# A Basic, Partly Greasy Patch on a Sulfite Reductase Gamma Subunit

## The target and its site

The target is the dissimilatory-type gamma subunit of sulfite reductase from Lawsonia intracellularis, a small protein associated with the reduction of sulfite. The sequence studied here may be one domain of it.

Target sequence: MAEVIYKGKNFEVDEDGFLLNFENWGPEWVDYVKESEGISEVTDAHRKIIEFLQDYYKKNGIAPMVRIISKNTGYKLKEIYEFFPSGPGKGACRMAGLPKPTGCV

The binder is an antibody Fv, a heavy and a light variable domain, numbered sequentially along each chain.

Starting design: VH: QVQLQESGPGLVKPSETLSLTCTVSGGSITGIHPFWTWIRQSPGKGLEWIGHIGFNENTVYNPSLKSRLTISIDTSKTQFSLKLSSVTAADTAIYYCVREHYKDDTAIWGQGTMVTVSS VL: DIQMTQSPSSLSASVGDRVTITCQASQDIDDDLNWYQQKPGKAPKLLIYDATKLQTGVPSRFSGSGSGTDFTFTISSLQPEDIATYFCQHTYTEIKAFGGGTKVEIK

Modelled complex:
């Protein structure tokens, strides 16, 4: 367990850097992950994927498989990697404030 | 431009660890889009995708090999590597390192290196 | 896991013949399929990506078609330099898989 302080806001994270408390998710968390992932700008494509991930997790209690992300957002796997270079788990799920996926990504 | 070259022992004894290195020249290994991939080819199984390492050391392994497999990257040496533990004759193959790139659908292959598992 | 079933395993044809190779995926993979050529003693070379798109520098006699589960690779007029083994590969998931290959020989 660790803490991240970013622009005056405190985030508790697991050993792999995933947000522990979703109530702390917000623009500062997205901005922090953007910088740590080398993403130059958070675009509408990023937001569409993030919103889908959050909605899916809220309804199902687990992160969606990549194929489910692709079918519901219209982005192919290679486009998801273009938007999130660390991939759908370490990149997209982390920015969305979801806990570390355990094999569903 | 970018070239990949496999190196390592050509003969490995059963139960030991197979260890290979891929040296990347004519380009960078620190890019955010490339995947650094291992693929092997054997008479019994044909072409088999082993796994890759990408940005932030994101690794993806073939489930059939995952328990014995480590892929790592050394940016200071411009290299990435394969370690496969507890080898058997079934691991005898030509091993290729490959640079894949989702964004531009390219694949750059090394020449391949033969690894024989035999006592 | 997605299995790729490629047929035939080998074929023999004359120079100038049309050659057709098929690949079947165990589930729908959209158009996320590559075709590789491997000449003896060489690493595989990508010819076709996304089922139908020709890689730069690949002769126009090579083509690919299909989507979903059934895919076809065609050499419109076989040349002597096309002696090789051809492989399909899906890229639909993070775990990649190849077909068993088709060895193409000249009669």
């Amino acid at each position: 367990m660790a803490e991240v302080i970013y622009k005056g806001k405190n985030f508790e994270v697991d050993e792999d850097g995933f947000l522990l408390n979703f109530e702390n998710w917000g623009p500062e968390w997205v901005d922090y992950v953007k910088e740590s992932e080398g993403i130059s700008e958070v675009t509408d494509a990023h937001r569409k994927i993030i919103e889908f991930l959050q909605d899916y997790y809220k309804k199902n209690g687990i992160a969606p498989m990549v194929r489910i992300i692709s079918k519901n957002t219209g982005y192919k796997l290679k486009e998801i990697y273009e938007f999130f270079p660390s991939g759908p788990g370490k990149g997209a799920c982390r920015m969305a404030g979801l806990p570390k996926p355990t094999g569903c990504v | 431009q970018v070239q990949l070259q496999e190196s390592g022992p050509g003969l490995v004894k059963p139960s030991e660890t197979l260890s290979l290195t891929c040296t990347v020249s004519g380009g960078s290994i620190t890019g955010i889009h490339p995947f650094w991939t291992w693929i092997r080819q054997s008479p019994g199984k044909g072409l088999e995708w082993i796994g890759h390492i990408g940005f932030n050391e994101n690794t993806v392994y073939n489930p059939s090999l995952k328990s014995r497999l480590t892929i790592s990257i050394d940016t200071s040496k411009t290299q990435f590597s394969l370690k496969l533990s507890s080898v058997t004759a079934a691991d005898t193959a030509i091993y290729y390192c490959v640079r894949e790139h989702y964004k531009d659908d390219t694949a750059i292959w090394g020449q391949g290196t033969m690894v024989t598992v035999s006592s | 896991d997605i299995q790729m079933t490629q047929s035939p395993s080998s074929l023999s044809a004359s120079v100038g013949d049309r050659v057709t190779i098929t690949c079947q995926a165990s589930q729908d993979i959209d158009d996320d399929l590559n075709w590789y050529q491997q000449k003896p003693g060489k690493a595989p070379k990508l010819l076709i990506y996304d089922a139908t798109k020709l890689q730069t520098g690949v002769p126009s006699r090579f083509s690919g078609s299909g989507s979903g589960t059934d895919f076809t690779f065609t050499i419109s007029s076989l040349q002597p330099e096309d002696i090789a083994t051809y492989f399909c590969q899906h890229t639909y998931t993070e775990i990649k898989a190849f077909g068993g290959g088709t060895k193409v020989e000249i009669k």

The site mixes helix and loop. Target residues S36, E37, V66, R67, L77, K78, Y81, E82, P88, K90 and R94 lie in helices, while G38, K76, P85, S86, G87, C104 and V105 lie in loops. Positive charge from lysines and arginines therefore sits beside a greasy, aromatic surface around L77, Y81 and P85.

In the starting design, heavy I32, F35, F55 and Y102 cover much of the nonpolar surface, and heavy N56 and N58 hydrogen-bond around S86. Light D31 and D32 pair with target K76, and light D50 and heavy D105 with target K78. All structures and effects described here are calculated from modelled interfaces; none has been measured in the laboratory.

## The light chain's third loop and the helix at Y81

The first design carries the light-chain mutation T91I, in CDR-L3. It is predicted to be neutral, and the working design stays unchanged. Light T91 lies at the margin of the interface, only grazing target L77, and I91 does the same. The added greasy bulk finds no new partner, which probably explains the lack of effect.

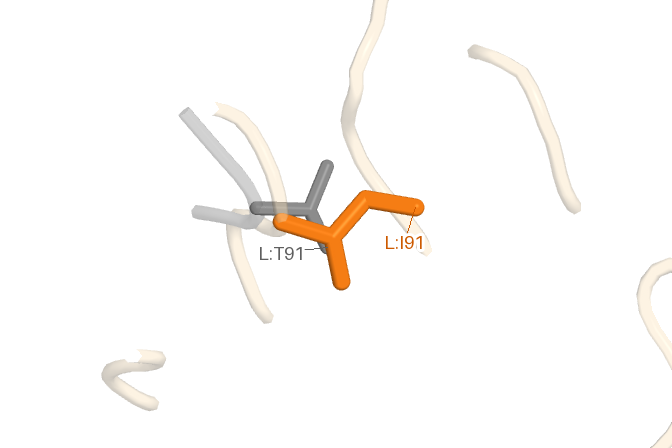
Close-up of light T91I, with the old side chain in gray and the new one in orange; target residues would be blue, but none is close enough to be drawn. In every panel, a dashed line is a polar contact in that particular model; the discussion ignores those that don't recur across predictions.

The next design combines heavy F35G in CDR-H1 with light T91S and E94D in CDR-L3. Its predicted affinity is much lower, so the working design is kept. Before the change, heavy F35 lies against target Y81, and light E94 touches L77 and Y81 while hydrogen-bonding to Y81. The model no longer places the variant reliably, so its new contacts cannot be read. Glycine removes the whole aromatic side chain at 35, a likely contributor, but the three mutations are not separated.

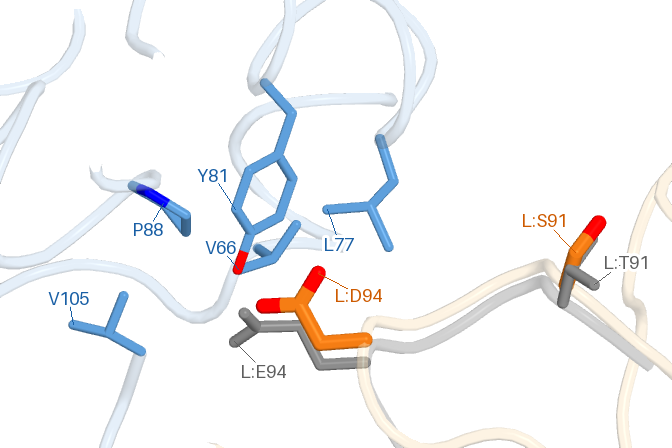
Close-up of light E94D and T91S, the variant laid onto the earlier design's pose, with target V66, L77, Y81, P88 and V105.

## Polar and charged anchors

Heavy N56G, in CDR-H2, is predicted to be deleterious, and the working design does not change. The side chain of N56 hydrogen-bonds to target E37 and S86, while its backbone bonds to K90. G56 keeps only the backbone bond. Losing the polar side chain is the probable reason for the weaker modelled interaction.

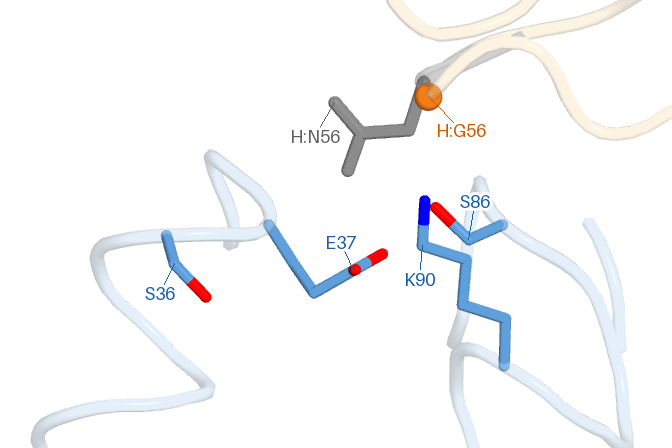
Close-up of heavy N56G with target S36, E37, S86 and K90.

Light D32A, in CDR-L1, and light D50N, in CDR-L2, are tested together. The modelled interaction becomes far weaker, and neither mutation is carried forward. D32 forms a salt bridge with target K76, and D50 one with target K78. Alanine and asparagine are both uncharged, so neither can replace these pairings, and the model loses a dependable bound arrangement. Which loss matters more remains open.

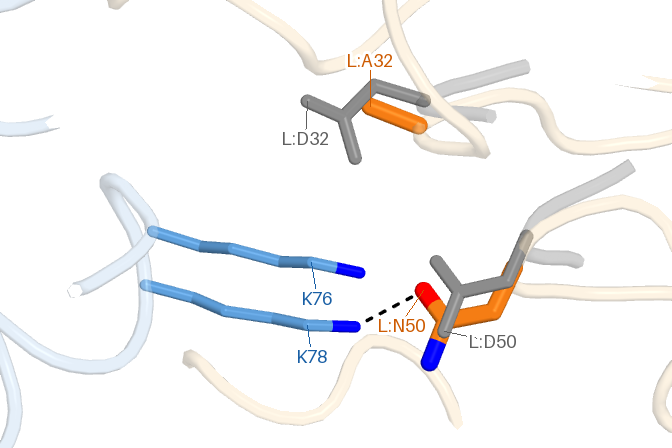
Close-up of light D50N and D32A with target K76 and K78.

## The first heavy-chain loop

Heavy I32K, in CDR-H1, gives a higher predicted affinity and becomes the working design. I32 rests against target P85. K32 keeps that contact, also touches G38, and hydrogen-bonds to the backbone of G38. The gain plausibly comes from the polar end of lysine, which offers a hydrogen bond that isoleucine cannot.

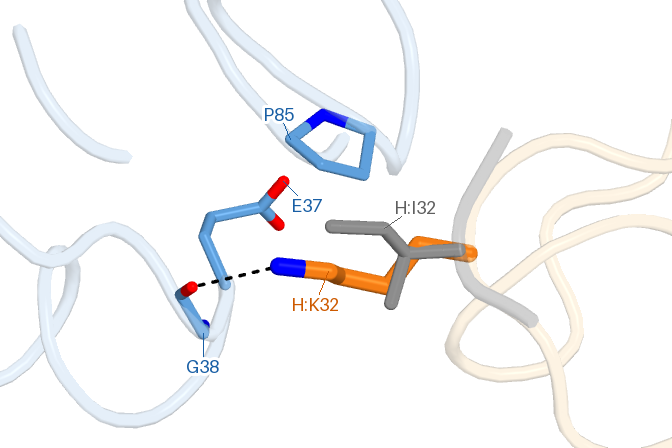
Close-up of heavy I32K with target E37, G38 and P85.

Heavy F35P, in the same loop, is predicted to be strongly deleterious, leaving the working design as it was. F35 covers target Y81, whereas P35 holds no lasting contact with the target. Heavy Y102, in CDR-H3, also loses its contacts with K78 and Y81. Proline is smaller and not aromatic, and its rigid ring may disturb the loop, which would fit the wider damage.

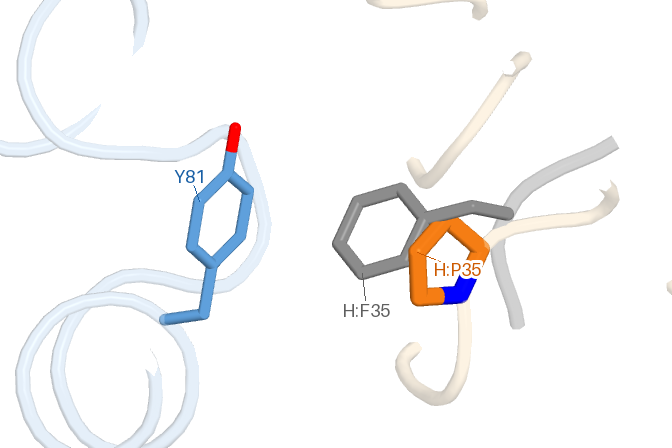
Close-up of heavy F35P with target Y81.

Heavy K32G is combined with light D50L, in CDR-L2, and light Y92I, in CDR-L3. Predicted affinity falls sharply, and the design is set aside. The changes remove a lysine that hydrogen-bonds to the backbone of target G38, an aspartate paired with target K78, and a tyrosine lying against target R67. Leucine cannot supply the charge of D50, a reasonable partial explanation. No trustworthy pose results, and the three effects cannot be divided.

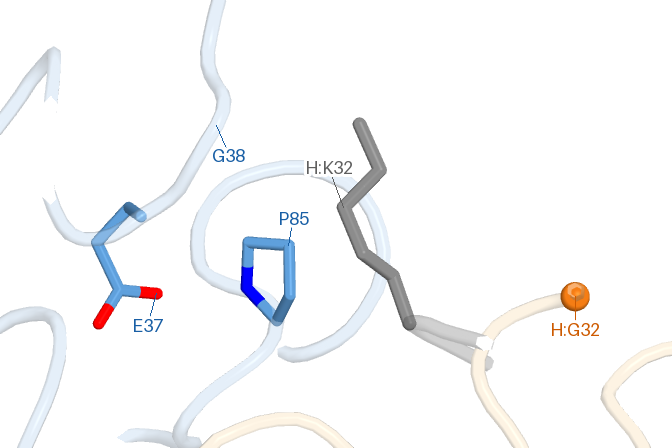
Close-up of heavy K32G, the variant laid onto the earlier design's pose, with target E37, G38 and P85.

Heavy F35L comes next, paired with light T93V in CDR-L3. Together they are predicted to be beneficial, and this pair joins the working design. L35 still covers target Y81, as F35 did. V93 lightly touches R67, L77 and V105, where T93 reached only L77. Elsewhere, heavy H52 gains a hydrogen bond to Y81. A greasier residue at 93 suits its nonpolar neighbors, but the pair was not split, so neither mutation can claim the gain.

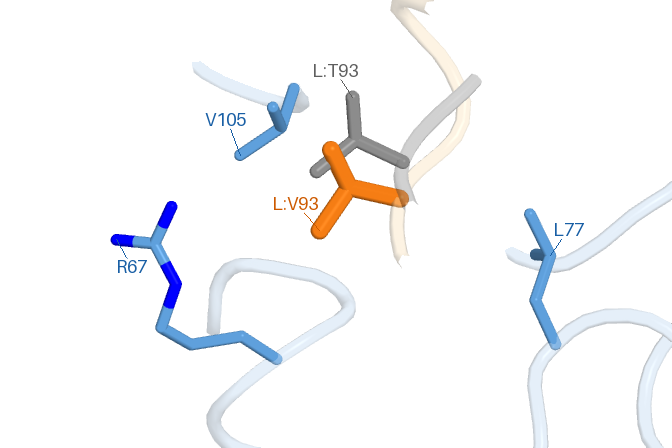
Close-up of light T93V with target R67, L77 and V105.

## The second heavy-chain loop and its neighbors

Heavy N56L, in CDR-H2, is joined with heavy D105G, in CDR-H3. The modelled interaction weakens greatly, and the working design stands. By now N56 hydrogen-bonds to the backbone of target S36 and to S86, with its own backbone bonded to K90. L56 has none of these bonds and merely touches E37. G105 loses the salt bridge with K78. Hydrogen bonds from heavy F55 to S86 and from heavy N58 to Y81 disappear too. Replacing a polar and a charged side chain with ones that are neither fits the result, though the shares are unknown.

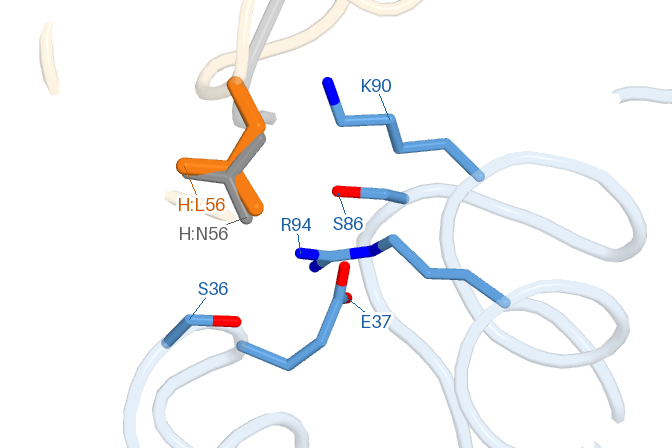
Close-up of heavy N56L with target S36, E37, S86, K90 and R94.

Heavy K32R, L35F and N56Q are then made together. Predicted affinity is lower, and the working design is retained. The altered positions look well served: R32 keeps the hydrogen bond to the backbone of target G38, F35 still covers Y81, and Q56 keeps its bonds while adding one to E37. Losses appear elsewhere, at heavy H52 with Y81, light Q27 with R67, and light E94 with V105. The contacts at the mutated sites alone do not explain the decline.

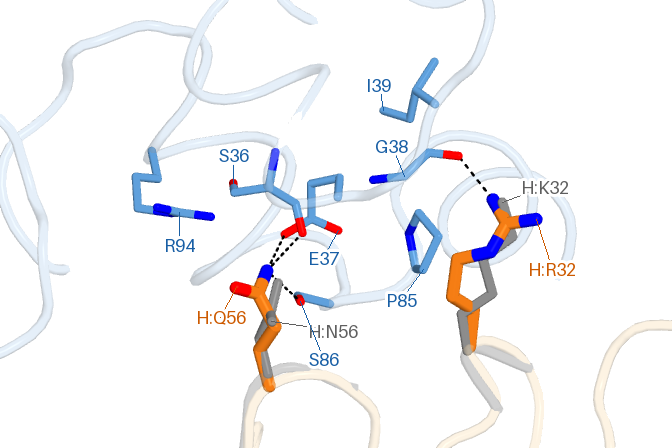
Close-up of heavy N56Q and K32R with target S36, E37, G38, I39, P85, S86 and R94.

Heavy F55N, in CDR-H2, is paired with light E94Y, in CDR-L3. The combination is predicted to be strongly deleterious and is not adopted. F55 covers target E37 and P85, and its backbone bonds to S86. E94 touches L77, Y81, P88 and V105 and hydrogen-bonds to Y81. Asparagine is smaller and more polar than phenylalanine, a poor match for P85, but the bound arrangement is too uncertain to show what replaces either side chain.

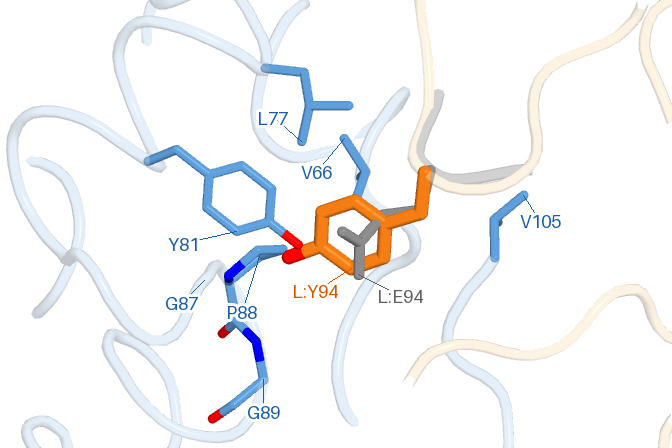
Close-up of light E94Y, the variant laid onto the earlier design's pose, with target V66, L77, Y81, G87, P88, G89 and V105.

Light E94Y is also made alone. Predicted affinity again drops by a large margin, and the working design keeps E94. This mutation is therefore enough for a large loss by itself, while the effect of F55N stays unresolved. Tyrosine is bulkier than glutamate and has no negative charge; either difference may be at fault, and the model offers no reliable pose to decide between them.

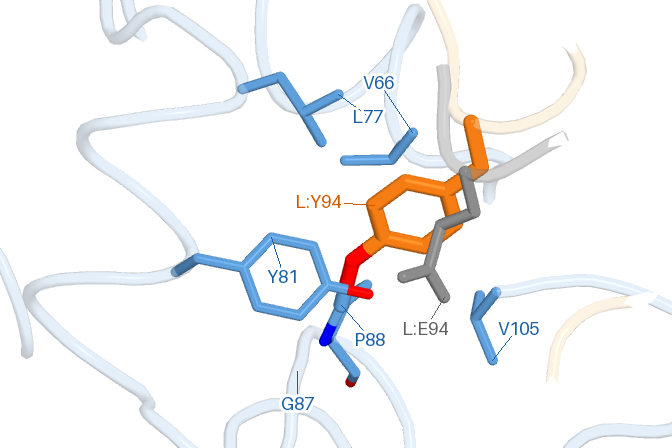
Close-up of light E94Y with target V66, L77, Y81, G87, P88 and V105.

## The third heavy-chain loop and the lysine-rich edge

Heavy V60I, in CDR-H2, accompanies heavy Y102K, in CDR-H3. The pair is predicted to be deleterious and is left out. Position 60 only skims target Y81 before and after. Y102 covers K78 and Y81; K102 stays on Y81 and hydrogen-bonds to the backbone of P85, but leaves K78. Heavy N58 gains contact with K90, while heavy L35 and H52 lose theirs with Y81. Like charges on K102 and target K78 probably disfavor the swap, though V60I is not excluded as a factor.

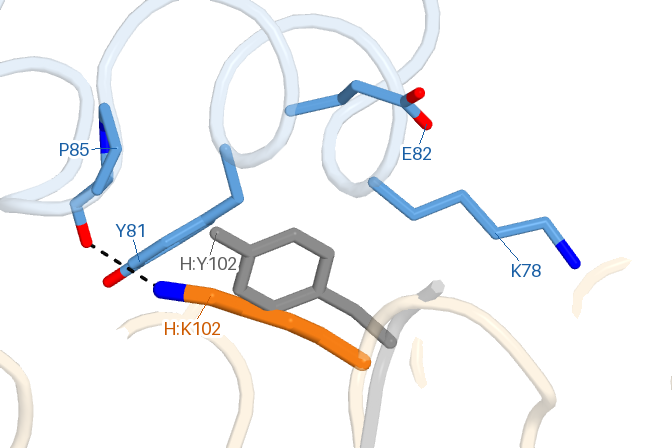
Close-up of heavy Y102K with target K78, Y81, E82 and P85.

Heavy F55Y, light D50Q and light T91P form the next design. It is predicted to be much weaker, and the working design remains. F55 lies on target E37 and P85, D50 pairs with K78, and T91 only brushes L77. Glutamine is neutral and cannot keep the salt bridge, a likely part of the problem. With no dependable pose, the roles of the added hydroxyl at 55 and the proline at 91 stay unknown.

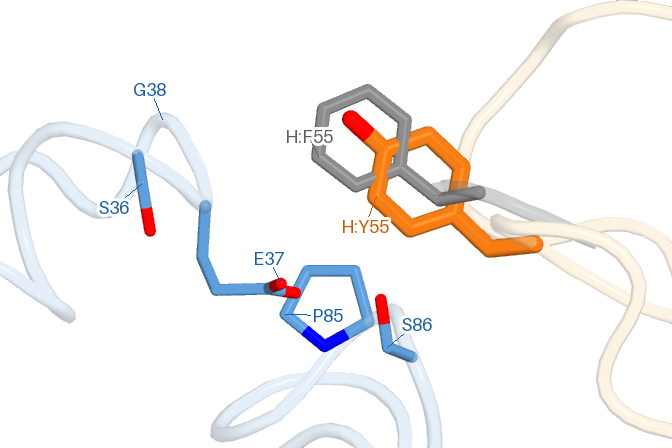
Close-up of heavy F55Y with target S36, E37, G38, P85 and S86.

Heavy H101N and Y102F, in CDR-H3, are combined with light Q27D, in CDR-L1. Predicted affinity is higher, and all three enter the working design. Position 101 has no lasting target contact either way. F102 keeps K78 and Y81 and adds L77. D27 turns a hydrogen bond with target R67 into a salt bridge, and light D30 gains one with K76. Added negative charge facing a basic surface is a sensible explanation, but the contributions are not separated.

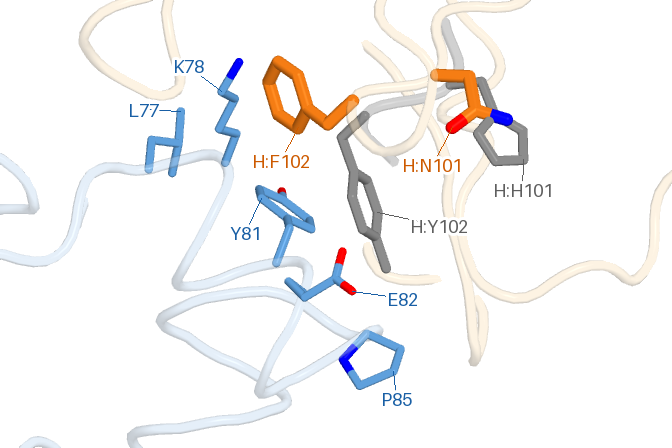
Close-up of heavy Y102F and H101N with target L77, K78, Y81, E82 and P85.

Heavy N58L, in CDR-H2, is made with light D27E, in CDR-L1. The modelled interaction becomes far weaker, and neither mutation is kept. N58 hydrogen-bonds to target Y81 and the backbone of S86; L58 only touches S86 and K90. E27 retains the salt bridge with R67. Contacts from heavy H52 to Y81, heavy N56 to K90 and heavy F102 to L77 also vanish. Leucine's inability to hydrogen-bond is the likelier cause, without proof from a separate test.

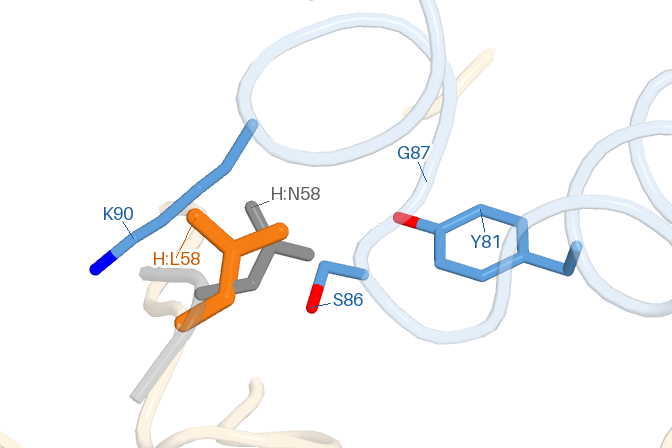
Close-up of heavy N58L with target Y81, S86, G87 and K90.

## The assembled interface

The best design overall carries heavy I32K, F35L, H101N and Y102F with light Q27D and T93V. Its predicted affinity is far higher than that of the starting design, and its modelled interface is confident.

Final design: VH: QVQLQESGPGLVKPSETLSLTCTVSGGSITGKHPLWTWIRQSPGKGLEWIGHIGFNENTVYNPSLKSRLTISIDTSKTQFSLKLSSVTAADTAIYYCVRENFKDDTAIWGQGTMVTVSS VL: DIQMTQSPSSLSASVGDRVTITCQASDDIDDDLNWYQQKPGKAPKLLIYDATKLQTGVPSRFSGSGSGTDFTFTISSLQPEDIATYFCQHTYVEIKAFGGGTKVEIK

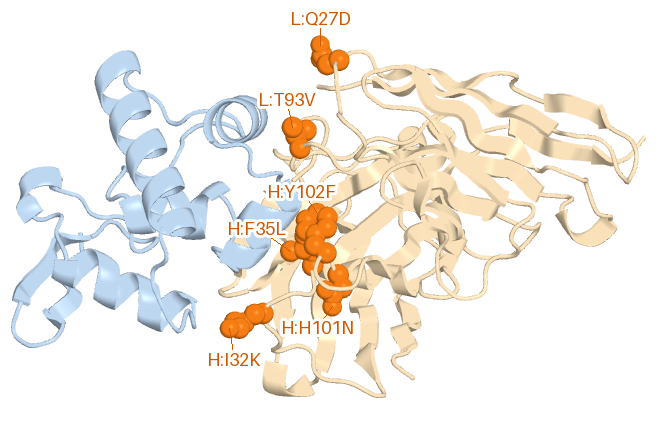
The whole final complex, with the target in pale blue, the binder in pale orange, and the side chains that differ from the start as orange spheres.

## What this target wants from a binder

The predictions favor acidic side chains facing the target's basic residues: light D27 toward R67, light D30, D31 and D32 toward K76, and light D50 and heavy D105 toward K78. Every design that neutralizes D32, D50 or D105 does much worse, although always alongside other mutations.

Around target Y81, they favor a greasy side chain at heavy 35, where leucine and phenylalanine both make contact and proline alone is costly. An aromatic residue suits heavy 102, and lysine there looks unfavorable. Heavy F55 covers P85, but its replacements were never tested alone. Light E94 should stay: tyrosine is strongly unfavorable by itself.

Near S86, polar side chains are preferred. Heavy N56 earns its place, since glycine alone weakens the prediction, and N58 probably does too. At heavy 32, lysine improves on isoleucine by reaching the backbone of G38. Light 91 tolerates isoleucine and offers little to gain.

The things to avoid are uncharged replacements for the aspartates, greasy ones for the CDR-H2 asparagines, and the loss of side-chain cover over Y81.